Researcher: How can an antibody grip a helical surface where lysines and an arginine sit among acidic and hydrophobic side chains? That is the problem posed by this bacterial AraC-family transcriptional regulator.

The target sequence: MNVNQETLEKISTMSGTKLKNLFKEKYGQSITEYTQGKRMNVAETLLLNTKLPIKEIAQSVGYSSHSKFSIYYKRYKGKLPSEVRNLTCDHHNLNCDCSD

The starting antibody Fv, our first lead: VH: EVQLQESGPSLVKPSQTLSLTCSVTGDSVTDDVWSWIRKFPGNKLEYMGYINAFGNTYYHPSLKSRISITRDTSKNQYYLQLNSVTTEDTATYYCARRDGDYWGQGTSVTVSS VL: DIVLTQSPATLSVTPGDSVSLSCRASQSVKRLLHWYQQKSHESPRLLIKYAKTLESGIPSRFSGSGSGTDFTLSINSVETEDFGMYFCQQNIDDLLTFGGGTKLEIK

Modeller: Every structure here is predicted, and every verdict on binding is computed from those modelled interfaces rather than measured. Numbering is sequential along each chain.

Researcher: The first step puts glutamate in place of heavy-chain Asp31, which salt-bridges target Arg75, and tyrosine in place of light-chain Lys30, which touches target Leu48 and hydrogen-bonds its backbone. Should I prioritize it?

Modeller: No, predicted binding falls sharply. No reliable bound arrangement emerges, so contacts cannot show which substitution is responsible.

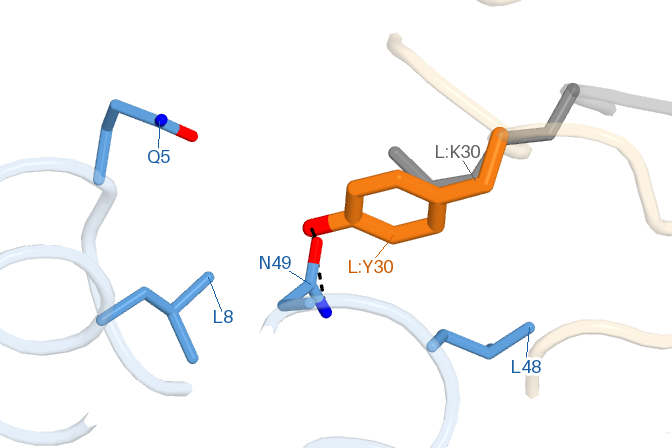
Tyrosine (orange) in place of light-chain Lys30 (gray), with target Leu48 and Asn49 (blue). In every panel, a dashed line is a polar contact in that particular model; only those that persist from model to model count as bonds in the text.

Researcher: Take phenylalanine in place of light-chain Tyr50, which rests on target Glu83, and tyrosine in place of light-chain Asp94, which pairs with target Lys77 near Glu44. Does the antibody attach better?

Modeller: It is predicted to attach far less well, with no dependable pose. Losing the hydroxyl, the charge or both may matter.

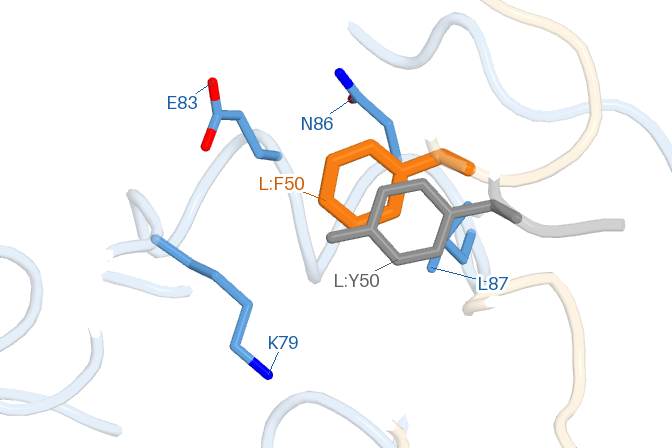
Phenylalanine in place of light-chain Tyr50, with target Lys79, Glu83 and Asn86.

Researcher: Heavy-chain Ala53 lies against target Arg75, their backbones hydrogen-bonded. How does aspartate there affect the bound state, with phenylalanine in place of light-chain Lys30, target Leu48's partner?

Modeller: The modelled complex is greatly destabilised and its geometry uncertain. Aspartate may crowd a close backbone approach, and phenylalanine's ring cannot donate lysine's hydrogen bond.

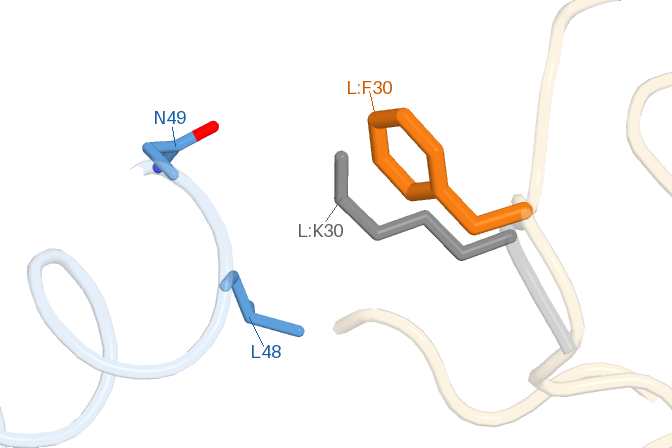
Phenylalanine in place of light-chain Lys30, overlaid on the earlier pose, with target Leu48 and Asn49.

Researcher: Is alanine in place of heavy-chain Asp31 a priority, alongside leucine in place of light-chain Asn91? The aspartate pairs with target Arg75; the asparagine's backbone bonds to target Lys79.

Modeller: No, expected binding falls. Both new residues only graze those partners, suggesting that the lost polar contacts go uncompensated.

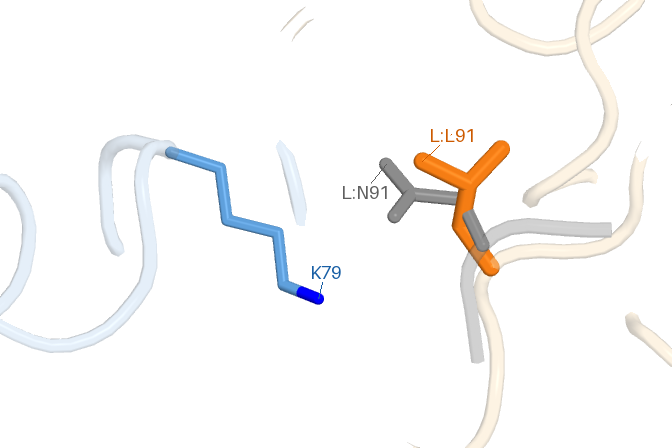
Leucine in place of light-chain Asn91, with target Lys79.

Researcher: Does attachment improve with serine in place of heavy-chain Asp99, near target Glu83, and asparagine in place of light-chain Arg31, which leans on target Asn86?

Modeller: Yes, predicted attachment improves, and this becomes the current lead. Light-chain Asn31 still touches target Asn86 and hydrogen-bonds both to it and to target Glu83's backbone. Heavy-chain Ser99 has no lasting contact, while heavy-chain Arg98 loses its bond to target Lys77's backbone and settles against Gly78. Relief of acid-to-acid repulsion and the new bonds could both help.

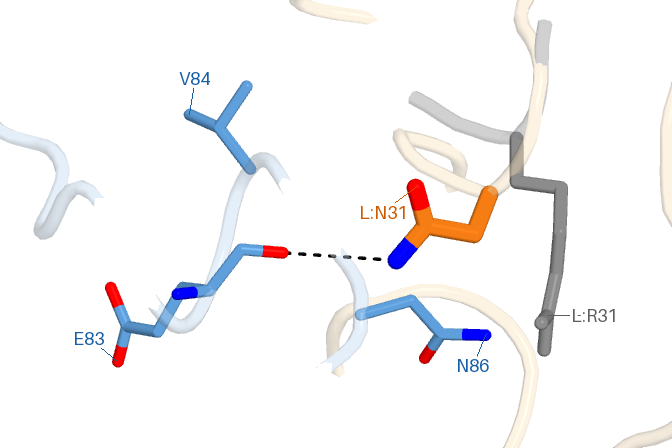
Asparagine in place of light-chain Arg31, with target Glu83, Val84 and Asn86.

Researcher: In this lead, heavy-chain Asp32 salt-bridges target Lys74, and light-chain Ile92 touches target Leu48. What do glutamate and tyrosine in their respective places do to the complex?

Modeller: They strongly destabilise it in the prediction. Both contacts survive, though heavy-chain Phe54 loses touch with target Gln36. That hardly explains so large a drop.

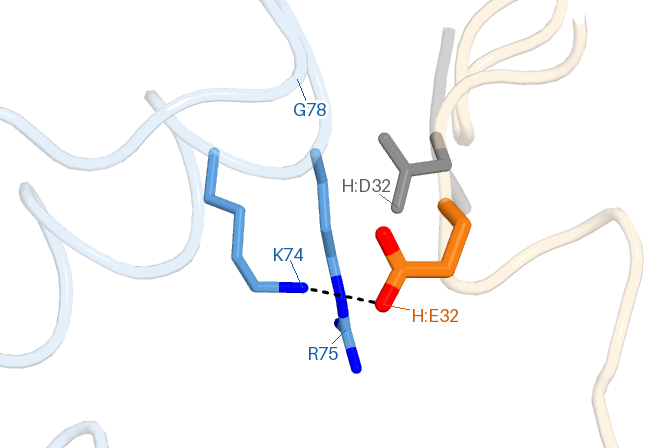
Glutamate in place of heavy-chain Asp32, with target Lys74, Arg75 and Gly78.

Researcher: Should I favor tryptophan in place of heavy-chain Asp32, target Lys74's partner, plus tyrosine in place of light-chain Lys30, bonded to target Leu48's backbone?

Modeller: No, computed binding drops steeply, leaving no convincing pose. Bulky rings probably stand in poorly for these charged groups.

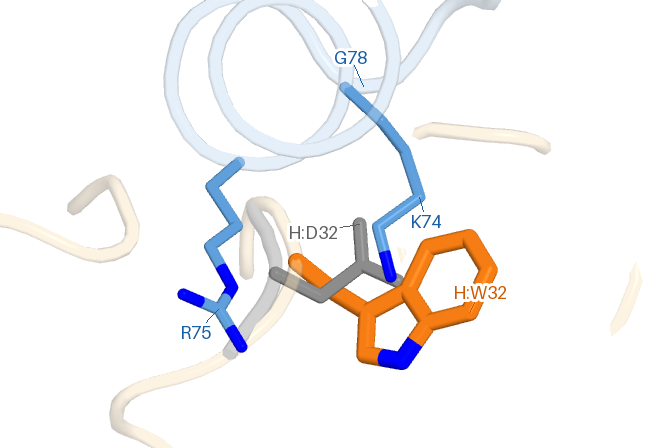
Tryptophan in place of heavy-chain Asp32, overlaid on the earlier pose, with target Lys74 and Arg75.

Researcher: Consider arginine in place of light-chain Asn31, bonded to target Glu83 and Asn86, with leucine in place of light-chain Ile92, against target Leu48. Does it hold better?

Modeller: It is expected to hold less well. Leucine keeps the contact with target Leu48, but arginine merely rests on target Asn86, and heavy-chain Asp32's salt bridge disappears. Those missing polar bonds are the likely cost.

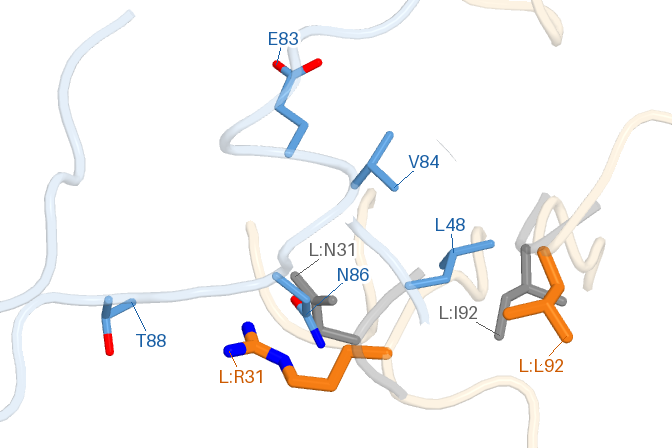
Arginine and leucine in place of light-chain Asn31 and Ile92, with target Leu48, Glu83 and Asn86.

Researcher: Heavy-chain Val33 touches target Lys77 and Gly78; heavy-chain Arg98 touches target Gly78 and the like-charged Lys74. How does the complex fare with alanine in place of that valine and tyrosine in place of that arginine?

Modeller: It is predicted to be much less stable, with no trustworthy placement. Disturbed packing around target Gly78 may outweigh any relief of repulsion.

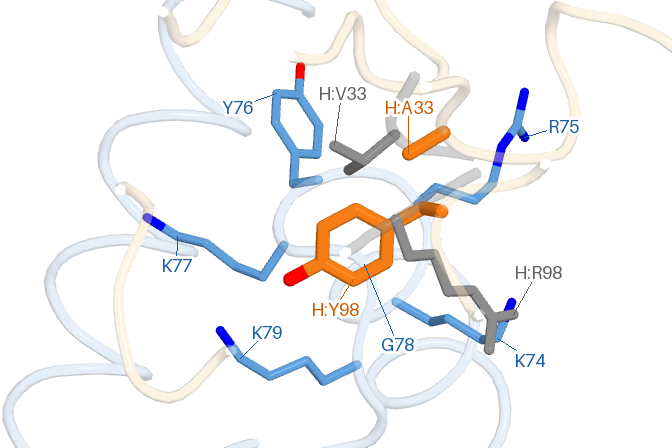
Alanine and tyrosine in place of heavy-chain Val33 and Arg98, with target Lys74, Lys77 and Gly78.

Researcher: Would you prioritize methionine in place of heavy-chain Asp32, paired with target Lys74, and threonine in place of heavy-chain Asn52, which touches target Tyr76 and bonds to its backbone?

Modeller: No, modelled binding falls a long way, and the pose is unresolved. Methionine cannot form a salt bridge, and threonine may not reach that backbone.

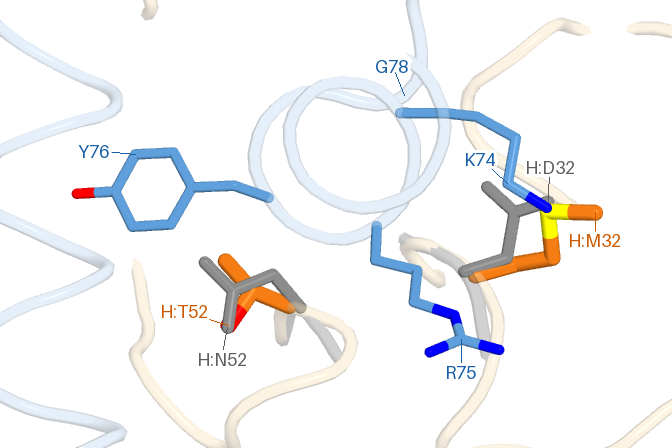
Methionine and threonine in place of heavy-chain Asp32 and Asn52, overlaid on the earlier pose, with target Lys74 and Tyr76.

Researcher: Is attachment better with arginine in place of light-chain Lys52, which grazes target Asn86, and methionine in place of light-chain Asp94, salt-bridged to target Lys77?

Modeller: No, it is predicted to be far weaker, without a reliable pose. Removing an acid near this basic stretch could hurt, but the arginine's effect cannot be separated.

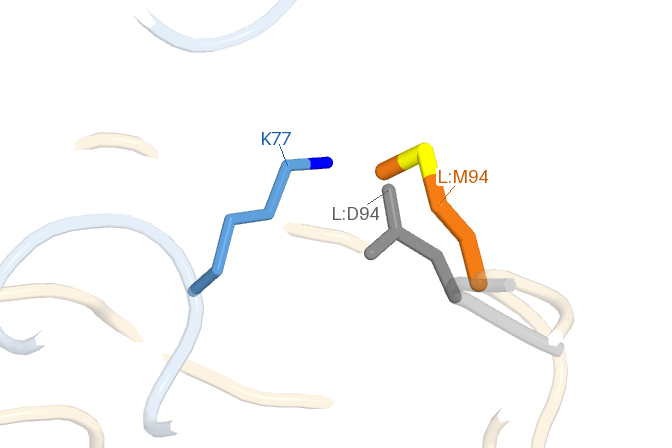
Methionine in place of light-chain Asp94, overlaid on the earlier pose, with target Lys77.

Researcher: What is the impact of tyrosine in place of heavy-chain Asn52 and isoleucine in place of heavy-chain Ala53? The originals bond to the backbone of target Tyr76 and Arg75, respectively.

Modeller: The computed bound state is severely destabilised, with no clear arrangement. Larger side chains plausibly hold the backbones apart.

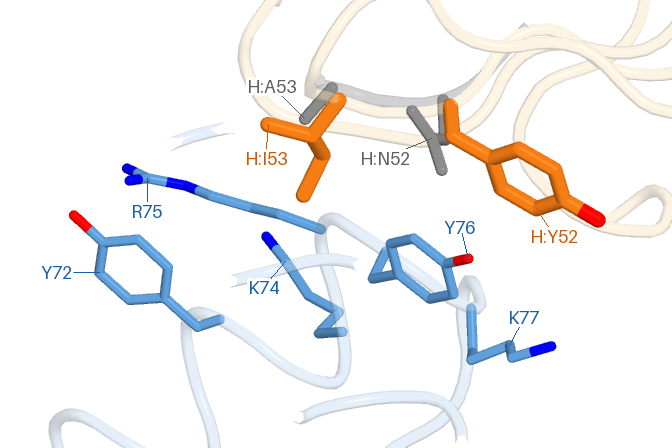
Tyrosine and isoleucine in place of heavy-chain Asn52 and Ala53, overlaid on the earlier pose, with target Arg75 and Tyr76.

Researcher: Should I pursue aspartate in place of heavy-chain Thr30, which brushes target Arg75, and phenylalanine in place of light-chain Leu32, which skims target Leu48, Lys79 and Val84?

Modeller: No, predicted binding falls greatly. The aspartate finds no steady partner. The ring settles against target Leu48 and Val84, but light-chain Asn31 loses its bond to target Glu83's backbone, so added bulk may displace a useful neighbour.

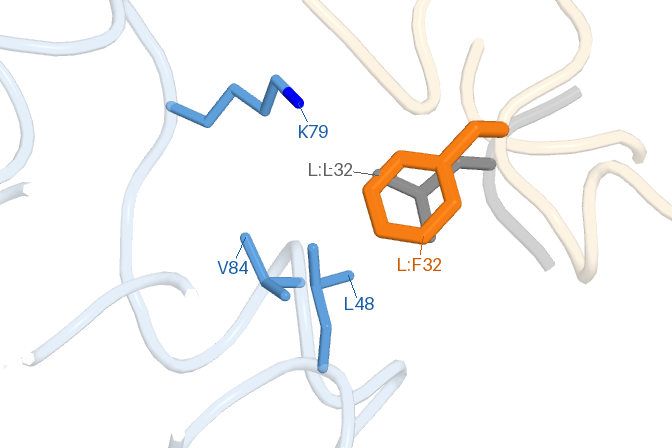
Phenylalanine in place of light-chain Leu32, with target Leu48, Lys79 and Val84.

Researcher: Heavy-chain Phe54 nestles among target Glu33, Gln36, Tyr72, Arg75 and Tyr76. Does tryptophan there improve attachment, with valine in place of light-chain Ile92, against target Leu48?

Modeller: No, modelled attachment is much poorer. Tryptophan keeps most of the packing and hydrogen-bonds to target Gln36; valine leaves target Leu48, and its backbone bonds to target Lys79. Lost hydrophobic contact may contribute, but the contacts leave the drop's size unexplained.

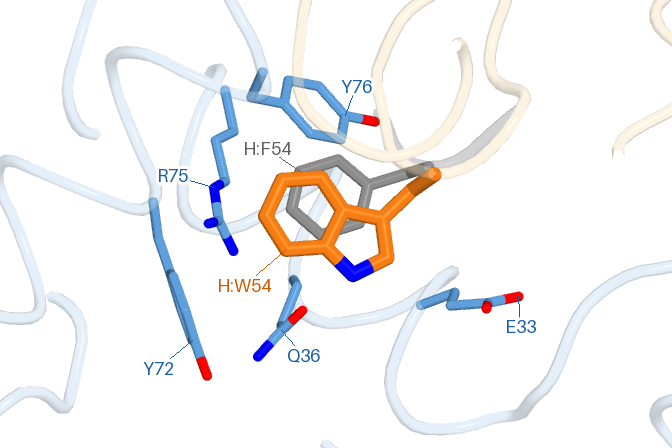
Tryptophan in place of heavy-chain Phe54, with target Gln36, Tyr72, Arg75 and Tyr76.

Researcher: How does the complex respond to glutamate in place of heavy-chain Thr30, which brushes target Arg75, and glycine in place of heavy-chain Ala53, which touches that arginine and bonds to its backbone?

Modeller: It is stabilised in the prediction, making this the current lead. Glycine keeps the backbone bond, and glutamate's backbone adds another to target Arg75. Light-chain Lys49 gains a salt bridge to target Glu83, while light-chain Tyr50 loses its hydrogen bond there and light-chain Asp94 its salt bridge. Glycine may ease the approach and glutamate may suit the basic surroundings, but neither earns sole credit.

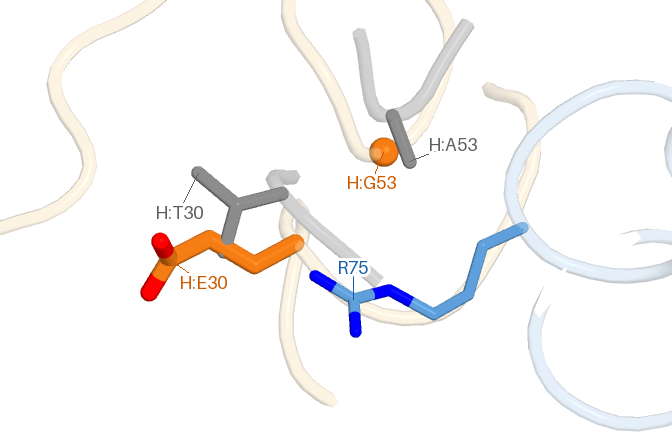
Glutamate and glycine in place of heavy-chain Thr30 and Ala53, with target Arg75.

Researcher: Should I prioritize aspartate in place of heavy-chain Gly53, backbone-bonded to target Arg75, with phenylalanine in place of light-chain Tyr50, against target Glu83 and Val84?

Modeller: No, expected binding falls sharply, and no credible pose remains. Crowding by aspartate or loss of the hydroxyl could again be responsible.

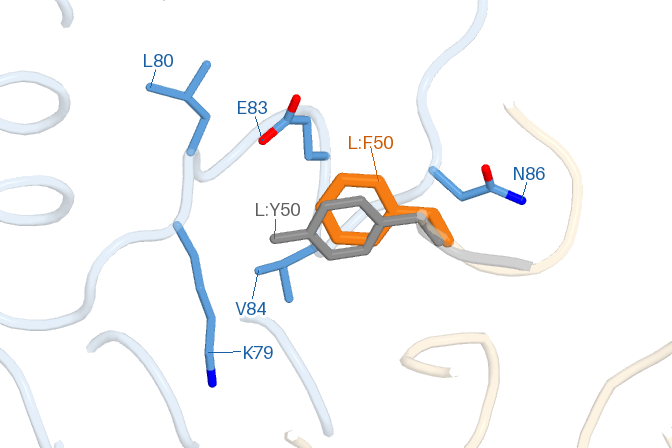
Phenylalanine in place of light-chain Tyr50, overlaid on the earlier pose, with target Glu83 and Val84.

Researcher: Does it attach better with phenylalanine in place of heavy-chain Asn52, bonded to target Tyr76's backbone, and glutamine in place of light-chain Tyr50, against target Glu83 and Val84?

Modeller: It is predicted to attach far less well, with its placement uncertain. Giving up both a hydrogen-bonding amide and a flat packing surface is a plausible cause.

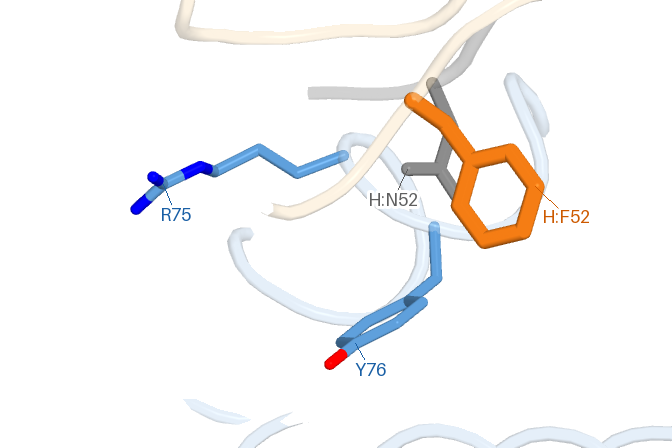
Phenylalanine in place of heavy-chain Asn52, overlaid on the earlier pose, with target Arg75 and Tyr76.

Researcher: Which design comes out best overall?

Modeller: The one carrying heavy-chain Glu30, Gly53 and Ser99 with light-chain Asn31, predicted to bind far better than the start.

Its sequence: VH: EVQLQESGPSLVKPSQTLSLTCSVTGDSVEDDVWSWIRKFPGNKLEYMGYINGFGNTYYHPSLKSRISITRDTSKNQYYLQLNSVTTEDTATYYCARRSGDYWGQGTSVTVSS VL: DIVLTQSPATLSVTPGDSVSLSCRASQSVKNLLHWYQQKSHESPRLLIKYAKTLESGIPSRFSGSGSGTDFTLSINSVETEDFGMYFCQQNIDDLLTFGGGTKLEIK

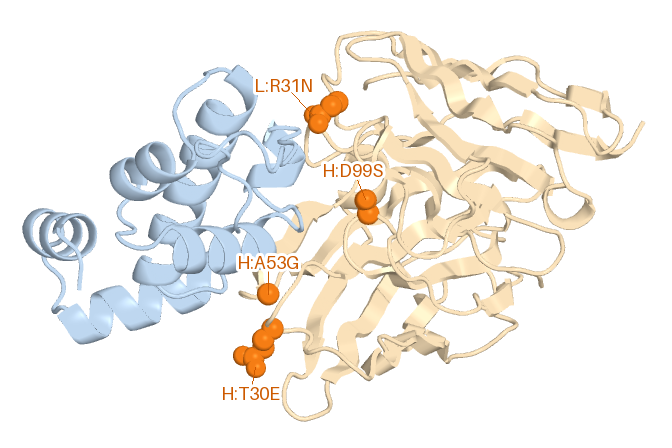
The final complex, with the target pale blue, the antibody pale orange and the changed side chains as orange spheres.

Researcher: So what does this target want from a binder?

Modeller: Along target Lys74 to Gly78, the predictions favor backbone hydrogen bonds and complementary charge. In the heavy chain, that means acidic residues at 30 to 32, asparagine at 52 and a tiny residue at 53, with Val33, Phe54 and Arg98 supplying packing.

Around target Glu83 and Asn86, they favor light-chain Asn31 for hydrogen bonding, light-chain Lys49 for charge pairing, light-chain Tyr50 for packing, and a neutral heavy-chain residue 99. Light-chain Lys30 and Ile92 hold target Leu48, and light-chain Asn91's backbone meets target Lys79.

They disfavor larger side chains at heavy-chain 32, 52 and 53, and aromatic rings at light-chain 30 and 32. Even conservative swaps deserve caution. Since every step pairs two substitutions, each single-position preference remains an inference.